The target was a transcriptional regulator of the SarA/Rot family, from the Terrabacteria group.

Target sequence: MNLETFFEFKKITKTVDKEIQTEMEVSDEEVTVMHYLYHRNGEAVPIKQVVEETGLKYSVANRAINKMYVNQKISKERKLEDQRTVYIGMNSQQLEDAWLVMETIEEKINGIDLN

Starting antibody Fv, with its heavy chain (HC) and light chain (LC) each numbered sequentially: VH: EVQLQESGPSLVKPSQTLSLTCSVTGDSVSRGFWSWIRKFPGNKLEYMGYIYGEDNTNYHPSLKSRISITRDTSKNQYYLQLNSVTTEDTATYYCARLNGEYWGQGTSVTVSS VL: DIVLTQSPATLSVTPGDSVSLSCRASQSVNNFLHWYQQKSHESPRLLIKYATELISGIPSRFSGSGSGTDFTLSINSVETEDFGMYFCQQINYEPLTFGGGTKLEIK

This is the structural model for those sequences.
């Protein structure tokens, strides 16, 4: 990737982030968590794992996770064998809703002609 | 507009395999969440399972040992295979999007000797 | 499995009446509950998602309320096209389950 392509990528991501924030009321951090959980098929994972695997700072990830939980975009649970750890995941409808968000993002990105 | 249509046999013998096809137009089966639902005599609905992503599947636990949902993107179809059927599998079978926005018209299947 | 109990089983009304259909879950499903209509010889049609969100194209006389375990579908001024079966569906826990249905019929 050369410098010109890198700046073009940054411009595209800022444009997409603004459009998604306006149209769907989700932050780029929420989309990052959503994308991670979707690619795990909604399987419940410890919050610590989400932080480590997404590369978000803990405070940023935790804020996004809490907002997503309040808005019912993800589920929280404690497993019988590990009652002290909070796991986050997605039910079937949350998984499909997450897929729709990511499809919308992909369509916006593909609508930008990079030829 | 997305349209779904079921096809397959209307009569299957006990212990045989029920095979149904859902033909999709207006969208690609390679994307989205595609399900099978059945309605028993007496208006009881059962969510059988769905397929999505990279051929990921989710099945009703009571059916998990004998159900298979697959797809063929070149034909834009997805399929239900239900092994070892009994008369209790007699129902109207629907293909549908997971979120319930689009349903096929349903196909009646009788399991009888 | 989450059991959804719909009541009444049958509701006989005259066009113009307002009605409420009940769906009760055996444990909380939060707001992950959908309502469907199925007319004779037709496929189910999604009316309401997430307990309260009216689907685009569904008449505004339909509304949904409730959360947790108690849910209601309301029809303000029933029209002749509204007669048929109504099902609730929970999508919070696997397996996904449906209620037994309420038949809305002409008196």
């Amino acid at each position: 990737m050369n410098l010109e392509t890198f700046f073009e990528f940054k411009k595209i991501t800022k444009t997409v982030d603004k459009e998604i924030q306006t149209e769907m009321e989700v932050s780029d951090e929420e989309v990052t968590v959503m994308h991670y959980l979707y690619h795990r098929n909604g399987e419940a994972v410890p919050i610590k794992q989400v932080v480590e695997e997404t590369g978000l700072k803990y405070s940023v990830a935790n804020r996004a996770i809490n907002k997503m939980y309040v808005n019912q975009k993800i589920s929280k649970e404690r497993k019988l064998e590990d009652q002290r750890t909070v796991y986050i995941g997605m039910n079937s409808q949350q998984l499909e809703d997450a897929w729709l968000v990511m499809e919308t993002i992909e369509e916006k990105i593909n609508g930008i002609d990079l030829n | 507009e997305v349209q779904l249509q079921e096809s397959g046999p209307s009569l299957v013998k006990p212990s045989q395999t029920l095979s149904l096809t859902c033909s999709v137009t207006g969208d690609s089966v390679s994307r989205g969440f595609w399900s099978w639902i059945r309605k028993f005599p007496g208006n009881k609905l059962e969510y059988m399972g769905y397929i999505y992503g990279e051929d990921n599947t989710n099945y009703h636990p009571s059916l998990k040992s004998r159900i298979s949902i697959t797809r063929d993107t070149s034909k834009n179809q997805y399929y239900l295979q239900l092994n070892s059927v009994t008369t209790e599998d007699t129902a109207t079978y629907y293909c549908a999007r997971l979120n319930g926005e689009y349903w096929g018209q349903g196909t009646s299947v009788t399991v009888s000797s | 499995d989450i059991v959804l109990t719909q009541s009444p089983a049958t509701l006989s009304v005259t066009p113009g009446d307002s009605v409420s259909l009940s769906c009760r879950a055996s444990q909380s499903v939060n707001n992950f509950l959908h309502w469907y209509q199925q007319k004779s010889h037709e496929s189910p049609r999604l009316l309401i998602k997430y307990a309260t969100e009216l689907i685009s194209g569904i008449p505004s006389r339909f509304s949904g309320s409730g959360s947790g375990t108690d849910f209601t579908l309301s029809i303000n001024s029933v029209e002749t096209e509204d007669f048929g079966m109504y099902f609730c569906q929970q999508i919070n826990y696997e397996p996904l389950t449906f209620g037994g249905g309420t038949k809305l019929e002409i008196k």

All structures and binding outcomes here were computed, and none was measured in the laboratory.

The first mutant, HC Y52R + HC L98F + LC I91T, was predicted to bind far better than the starting antibody. HC Y52 had lain against target N41 and L95. The arginine kept its hydrogen bond to N41 and also bonded to the side chain and backbone of target Y38. The larger HC F98 reached target Q93, while LC T91 offered that glutamine a hydrogen bond that isoleucine's side chain could not make. Any of these changes may have contributed, and all three were carried forward as the working design.

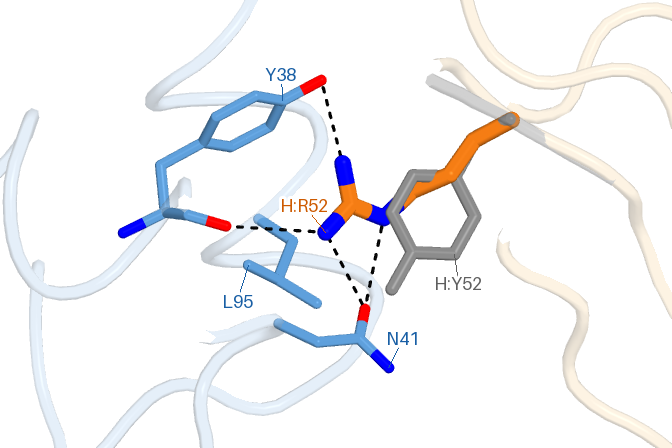
HC Y52R beside target Y38, N41 and L95, with the old side chain gray, the new one orange and target residues blue. The close-ups each come from a single predicted structure, whose polar contacts are dashed; the text goes by what most predictions agree on, which may be fewer bonds.

HC Y50I + HC N99H + LC N31T + LC E94H was predicted to bind far worse than the working design. HC Y50 and LC E94 had both hydrogen-bonded to target S92, and neither replacement held a lasting contact. HC H99 gained a bond to the backbone of S92, and LC T31 one to target Q72, but these apparently could not make up for the serine's lost partners.

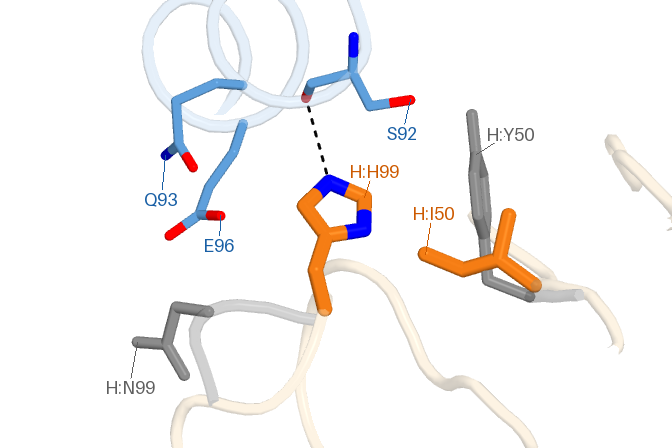
HC N99H and HC Y50I near target S92, Q93 and E96, with the old binder overlaid on the new pose.

Predicted binding was also far worse for HC G32V + HC R52L + HC R97F + HC F98Y. The complex could not be modelled reliably, so its contacts were unknown. Leucine cannot reproduce the side-chain hydrogen bonds of HC R52 to target Y38 and N41, which was one plausible cause.

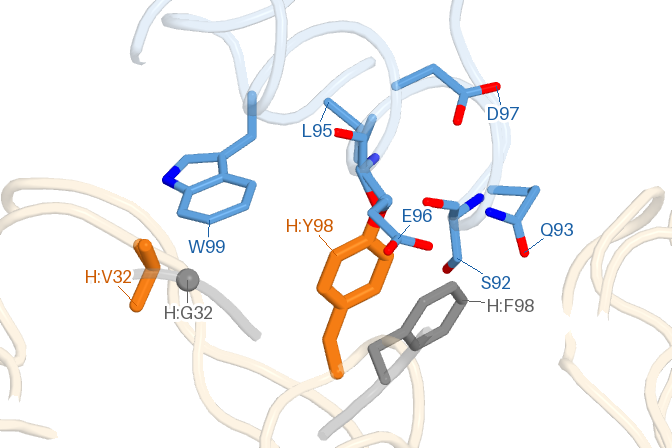
HC F98Y and HC G32V with target S92, Q93, E96 and W99.

The mutant HC S30T + LC N30T + LC F32W was predicted to bind worse. HC position 30 stayed out of steady contact, LC T30 gained a hydrogen bond to target Q72, and LC W32 added target Q93 to the surface covered by phenylalanine. Meanwhile, LC H34 lost its bond to Q93. This mixture of gains and a loss did not clearly explain the decline.

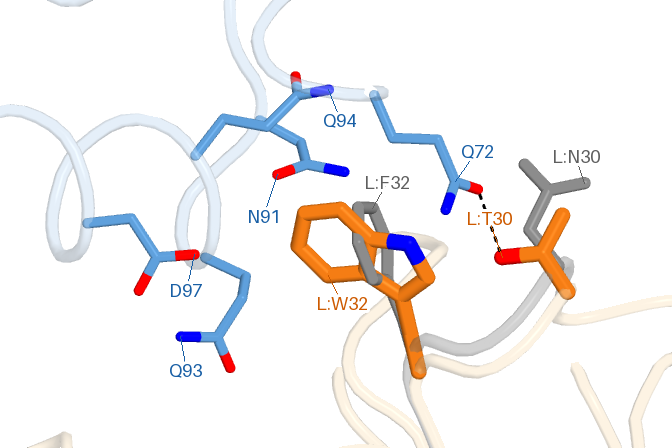
LC F32W and LC N30T beside target Q72, Q93 and Q94.

With HC D55G + HC N56A + LC F32W + LC E94D, the antibody was predicted to bind better, and it became the working design. The shorter LC D94 kept the hydrogen bond to target S92, added one to its backbone and rested against target N91. Near the trimmed HC positions 55 and 56, HC E54 now bonded to target Y38 and the backbone of HC T57 to target N41, although HC R52 lost a bond to Y38. The tryptophan and the loss of the LC H34 bond were shared with the previous mutant, so neither alone explained the different outcomes.

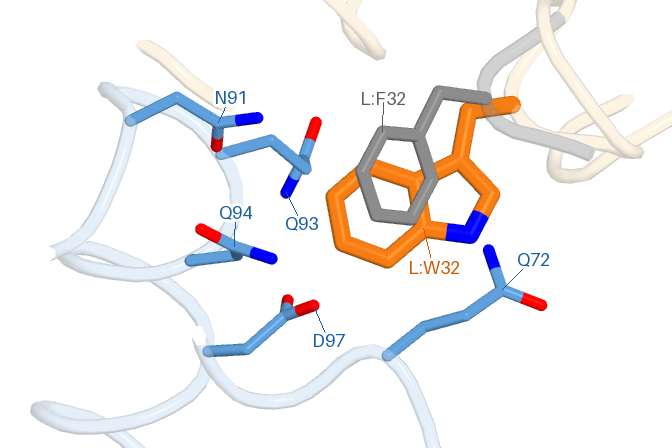
LC F32W with target Q72, N91, Q93 and Q94.

HC E54D + LC N30T was predicted to bind better again, and both substitutions joined the working design. The shortened HC D54 gave up its hydrogen bond to target Y38, while HC R52 regained its own. LC T30 added a bond to target Q72. Either change may have outweighed the loss of the bond between LC Y50 and target D97.

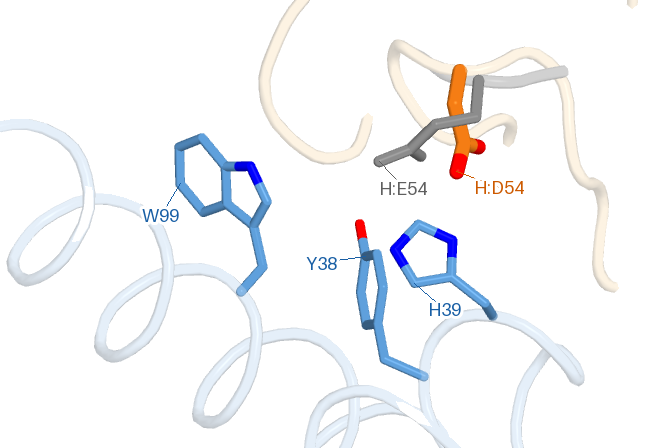
HC E54D near target Y38, H39 and W99.

For HC R52S + HC A56S, the prediction was worse binding. HC S52 retained none of the arginine's contacts with target Y38 and N41, whereas HC position 56 only grazed N41 before and after. HC F33 also parted from Y38. Serine can form hydrogen bonds, but was probably too short to do so from HC position 52.

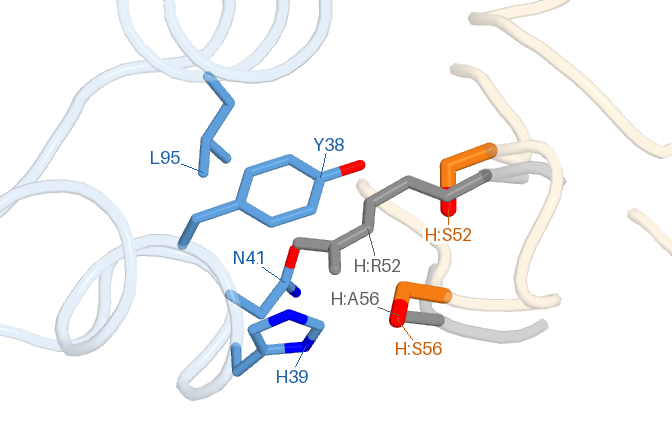
HC R52S and HC A56S beside target Y38, H39, N41 and L95.

HC R31I + HC F98M + LC W32F was likewise predicted to bind worse. HC I31 still lay against target W99 but lacked the charge for a salt bridge to target E103. HC M98 lost contact with target Q93, and LC F32 with target Q94. New hydrogen bonds to target E96 and D97 seemingly did not compensate.

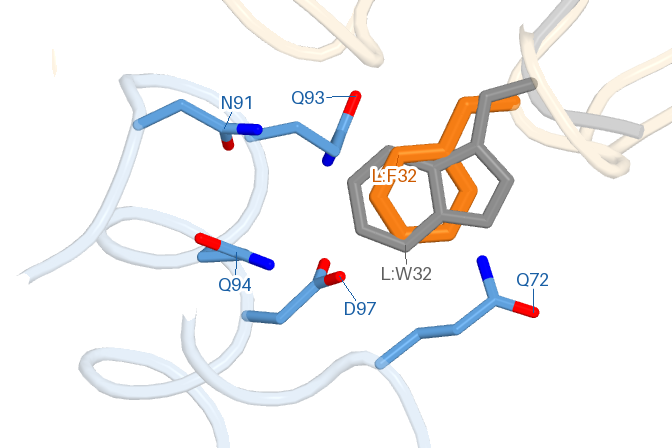
LC W32F with target Q72, Q93 and Q94.

Far worse binding was predicted for HC D54T + HC F98L + LC N92A + LC L96N. Leucine at HC position 98, like methionine, failed to reach target Q93. LC A92 kept the bond to target N91, which ran through the antibody's backbone, and the other two positions had little contact to lose. Contacts with target Y38, N41 and W99 disappeared elsewhere, suggesting that part of the effect was indirect.

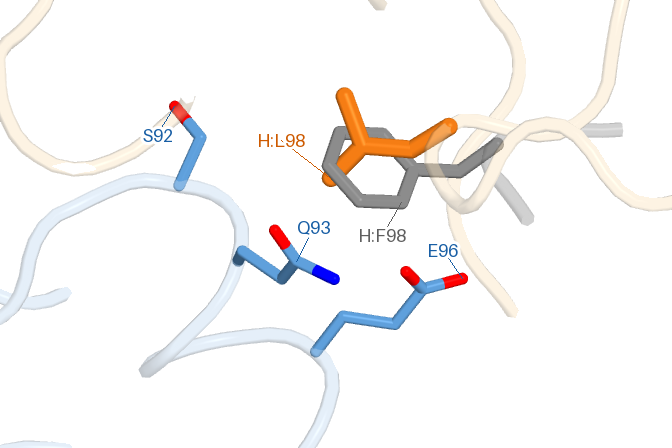
HC F98L beside target S92, Q93 and E96.

The combination HC R52Y + HC F98L + LC T30N + LC D94N was predicted to bind far worse. It restored three starting residues and neutralized the aspartate that had held target S92. No trustworthy arrangement of the complex emerged, so the decline could not be traced to particular contacts.

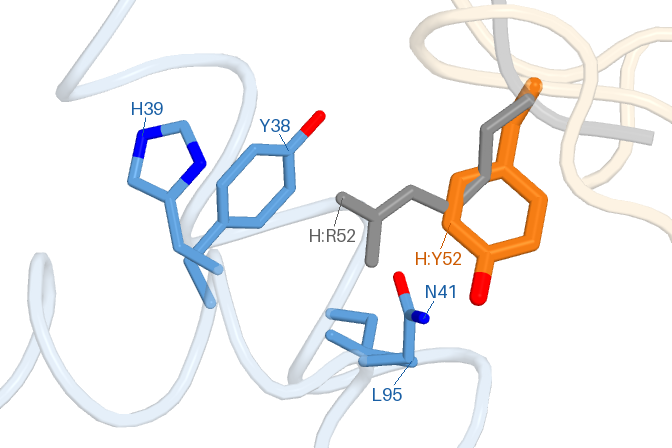
HC R52Y with target Y38, H39, N41 and L95.

HC R52F + LC T30N + LC T91V was predicted to bind worse. HC F52 covered target Y38, N41 and L95 without hydrogen-bonding to them. LC V91, similar in shape to threonine but lacking its hydroxyl, still touched target Q93 but lost the bond. Because LC N30 preserved the contacts with target Q72, the two nonpolar replacements were the likelier causes.

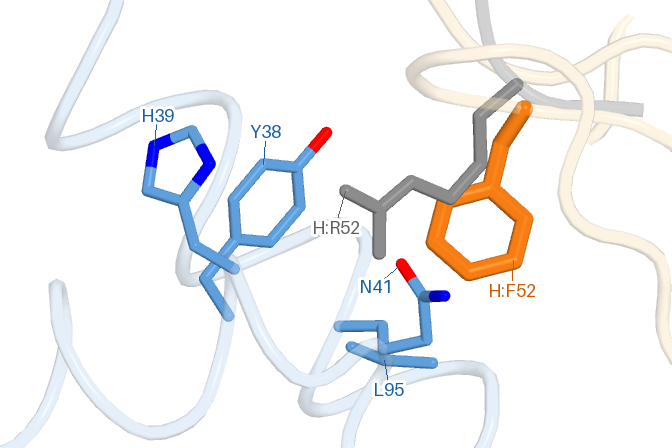
HC R52F near target Y38, N41 and L95.

The mutant HC R31K + HC Y50W + HC N58L + LC T30I was predicted to bind about as well as the working design, which was retained. HC K31 preserved the salt bridge to target E103 but left target W99. HC W50 still hydrogen-bonded to target S92 and spread onto target N41 and L95. HC position 58 remained marginal, and LC I30 lost the bond to target Q72. Gains and losses may have cancelled.

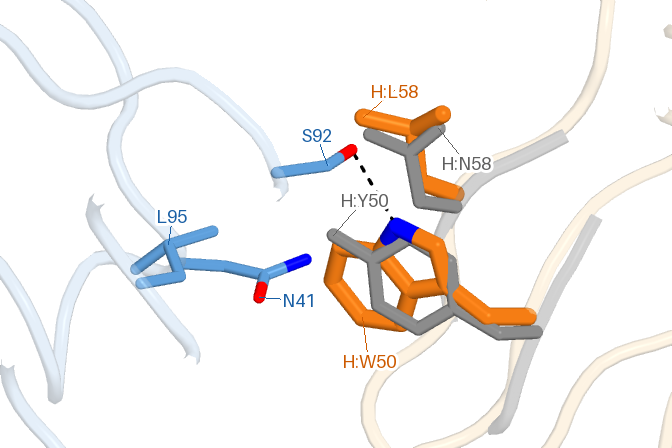
HC Y50W and HC N58L beside target N41, S92 and L95.

With HC D54N + LC Y50A, predicted binding became far worse. The alanine removed a hydrogen bond to target Q93, and HC N54 lost the aspartate's faint contact with target Y38. LC W32 also separated from target Q72, and HC F33 from Y38. The tyrosine may have helped seat the wider interface, although its effect was not isolated.

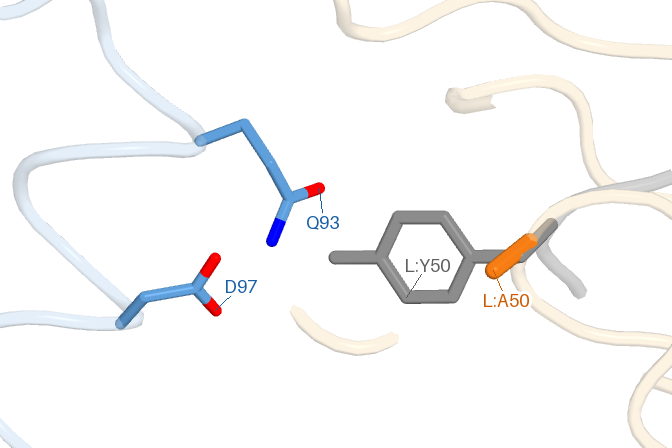
LC Y50A with target Q93 and D97.

HC Y50F + HC R52S + HC F98Y + LC Y50R was also predicted to bind far worse. Its placement on the target was too uncertain to interpret. The substitutions removed the hydroxyl that had bonded to target S92 and replaced partners of target Y38, N41 and Q93, so several anchors may have failed together.

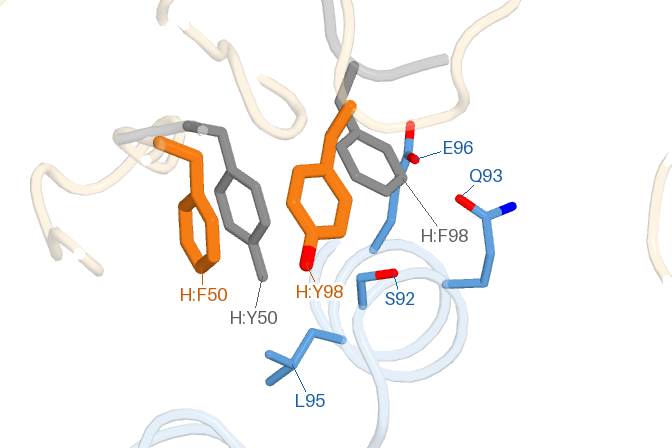
HC F98Y and HC Y50F near target S92, Q93, L95 and E96.

For HC A56G + LC T91E, the prediction was far worse binding. HC G56 lost a slight contact with target N41, while LC E91 formed backbone-mediated bonds with target N91 and Q93. HC R97 gained a salt bridge to target E96, but HC F33 left target Y38 and LC T30 left target Q72. The contacts alone did not explain so large a decline, though accommodating a longer, charged side chain may have been costly.

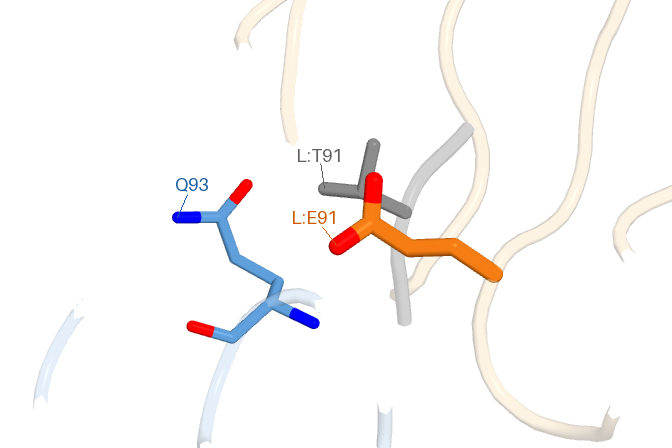
LC T91E beside target Q93.

The best design overall carried HC Y52R + HC E54D + HC D55G + HC N56A + HC L98F + LC N30T + LC F32W + LC I91T + LC E94D. It was predicted to bind far better than the starting antibody, and its interface was modelled with confidence.

Final sequence: VH: EVQLQESGPSLVKPSQTLSLTCSVTGDSVSRGFWSWIRKFPGNKLEYMGYIRGDGATNYHPSLKSRISITRDTSKNQYYLQLNSVTTEDTATYYCARFNGEYWGQGTSVTVSS VL: DIVLTQSPATLSVTPGDSVSLSCRASQSVTNWLHWYQQKSHESPRLLIKYATELISGIPSRFSGSGSGTDFTLSINSVETEDFGMYFCQQTNYDPLTFGGGTKLEIK

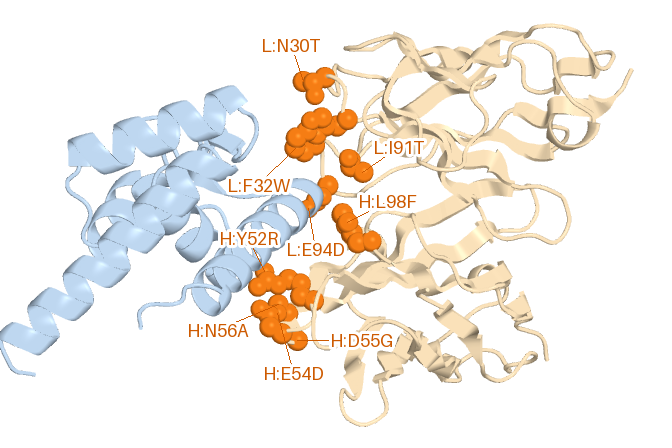
The final complex, with the target pale blue, the binder pale orange and side chains that differ from the start shown as orange spheres.

The predictions favored a binder that surrounded target N91 to Q94 with hydrogen-bonding groups and aromatic rings. Target S92 was suited by a short acid, LC D94, and an aromatic hydrogen-bond donor at HC position 50, either tyrosine or apparently tryptophan. Target Q93 was suited by the hydroxyls of LC T91 and LC Y50, with the rings of HC F98 and LC W32 alongside.

At target Y38 and N41, the predictions favored the reach and hydrogen-bond donors of HC R52. HC F33, never varied, supplied an aromatic surface against target Y38, L95, E96 and W99. A positive charge at HC position 31 paired with target E103, and the small polar LC T30 engaged target Q72, although that bond appeared less essential.

The predictions disfavored mutants that replaced HC R52 with short, aliphatic or aromatic residues, exchanged HC F98 for leucine, methionine or tyrosine, placed glutamate at LC position 91, or stripped polar partners from target S92 and Q93. Since every mutant combined substitutions, these preferences remained inferences from the pattern as a whole.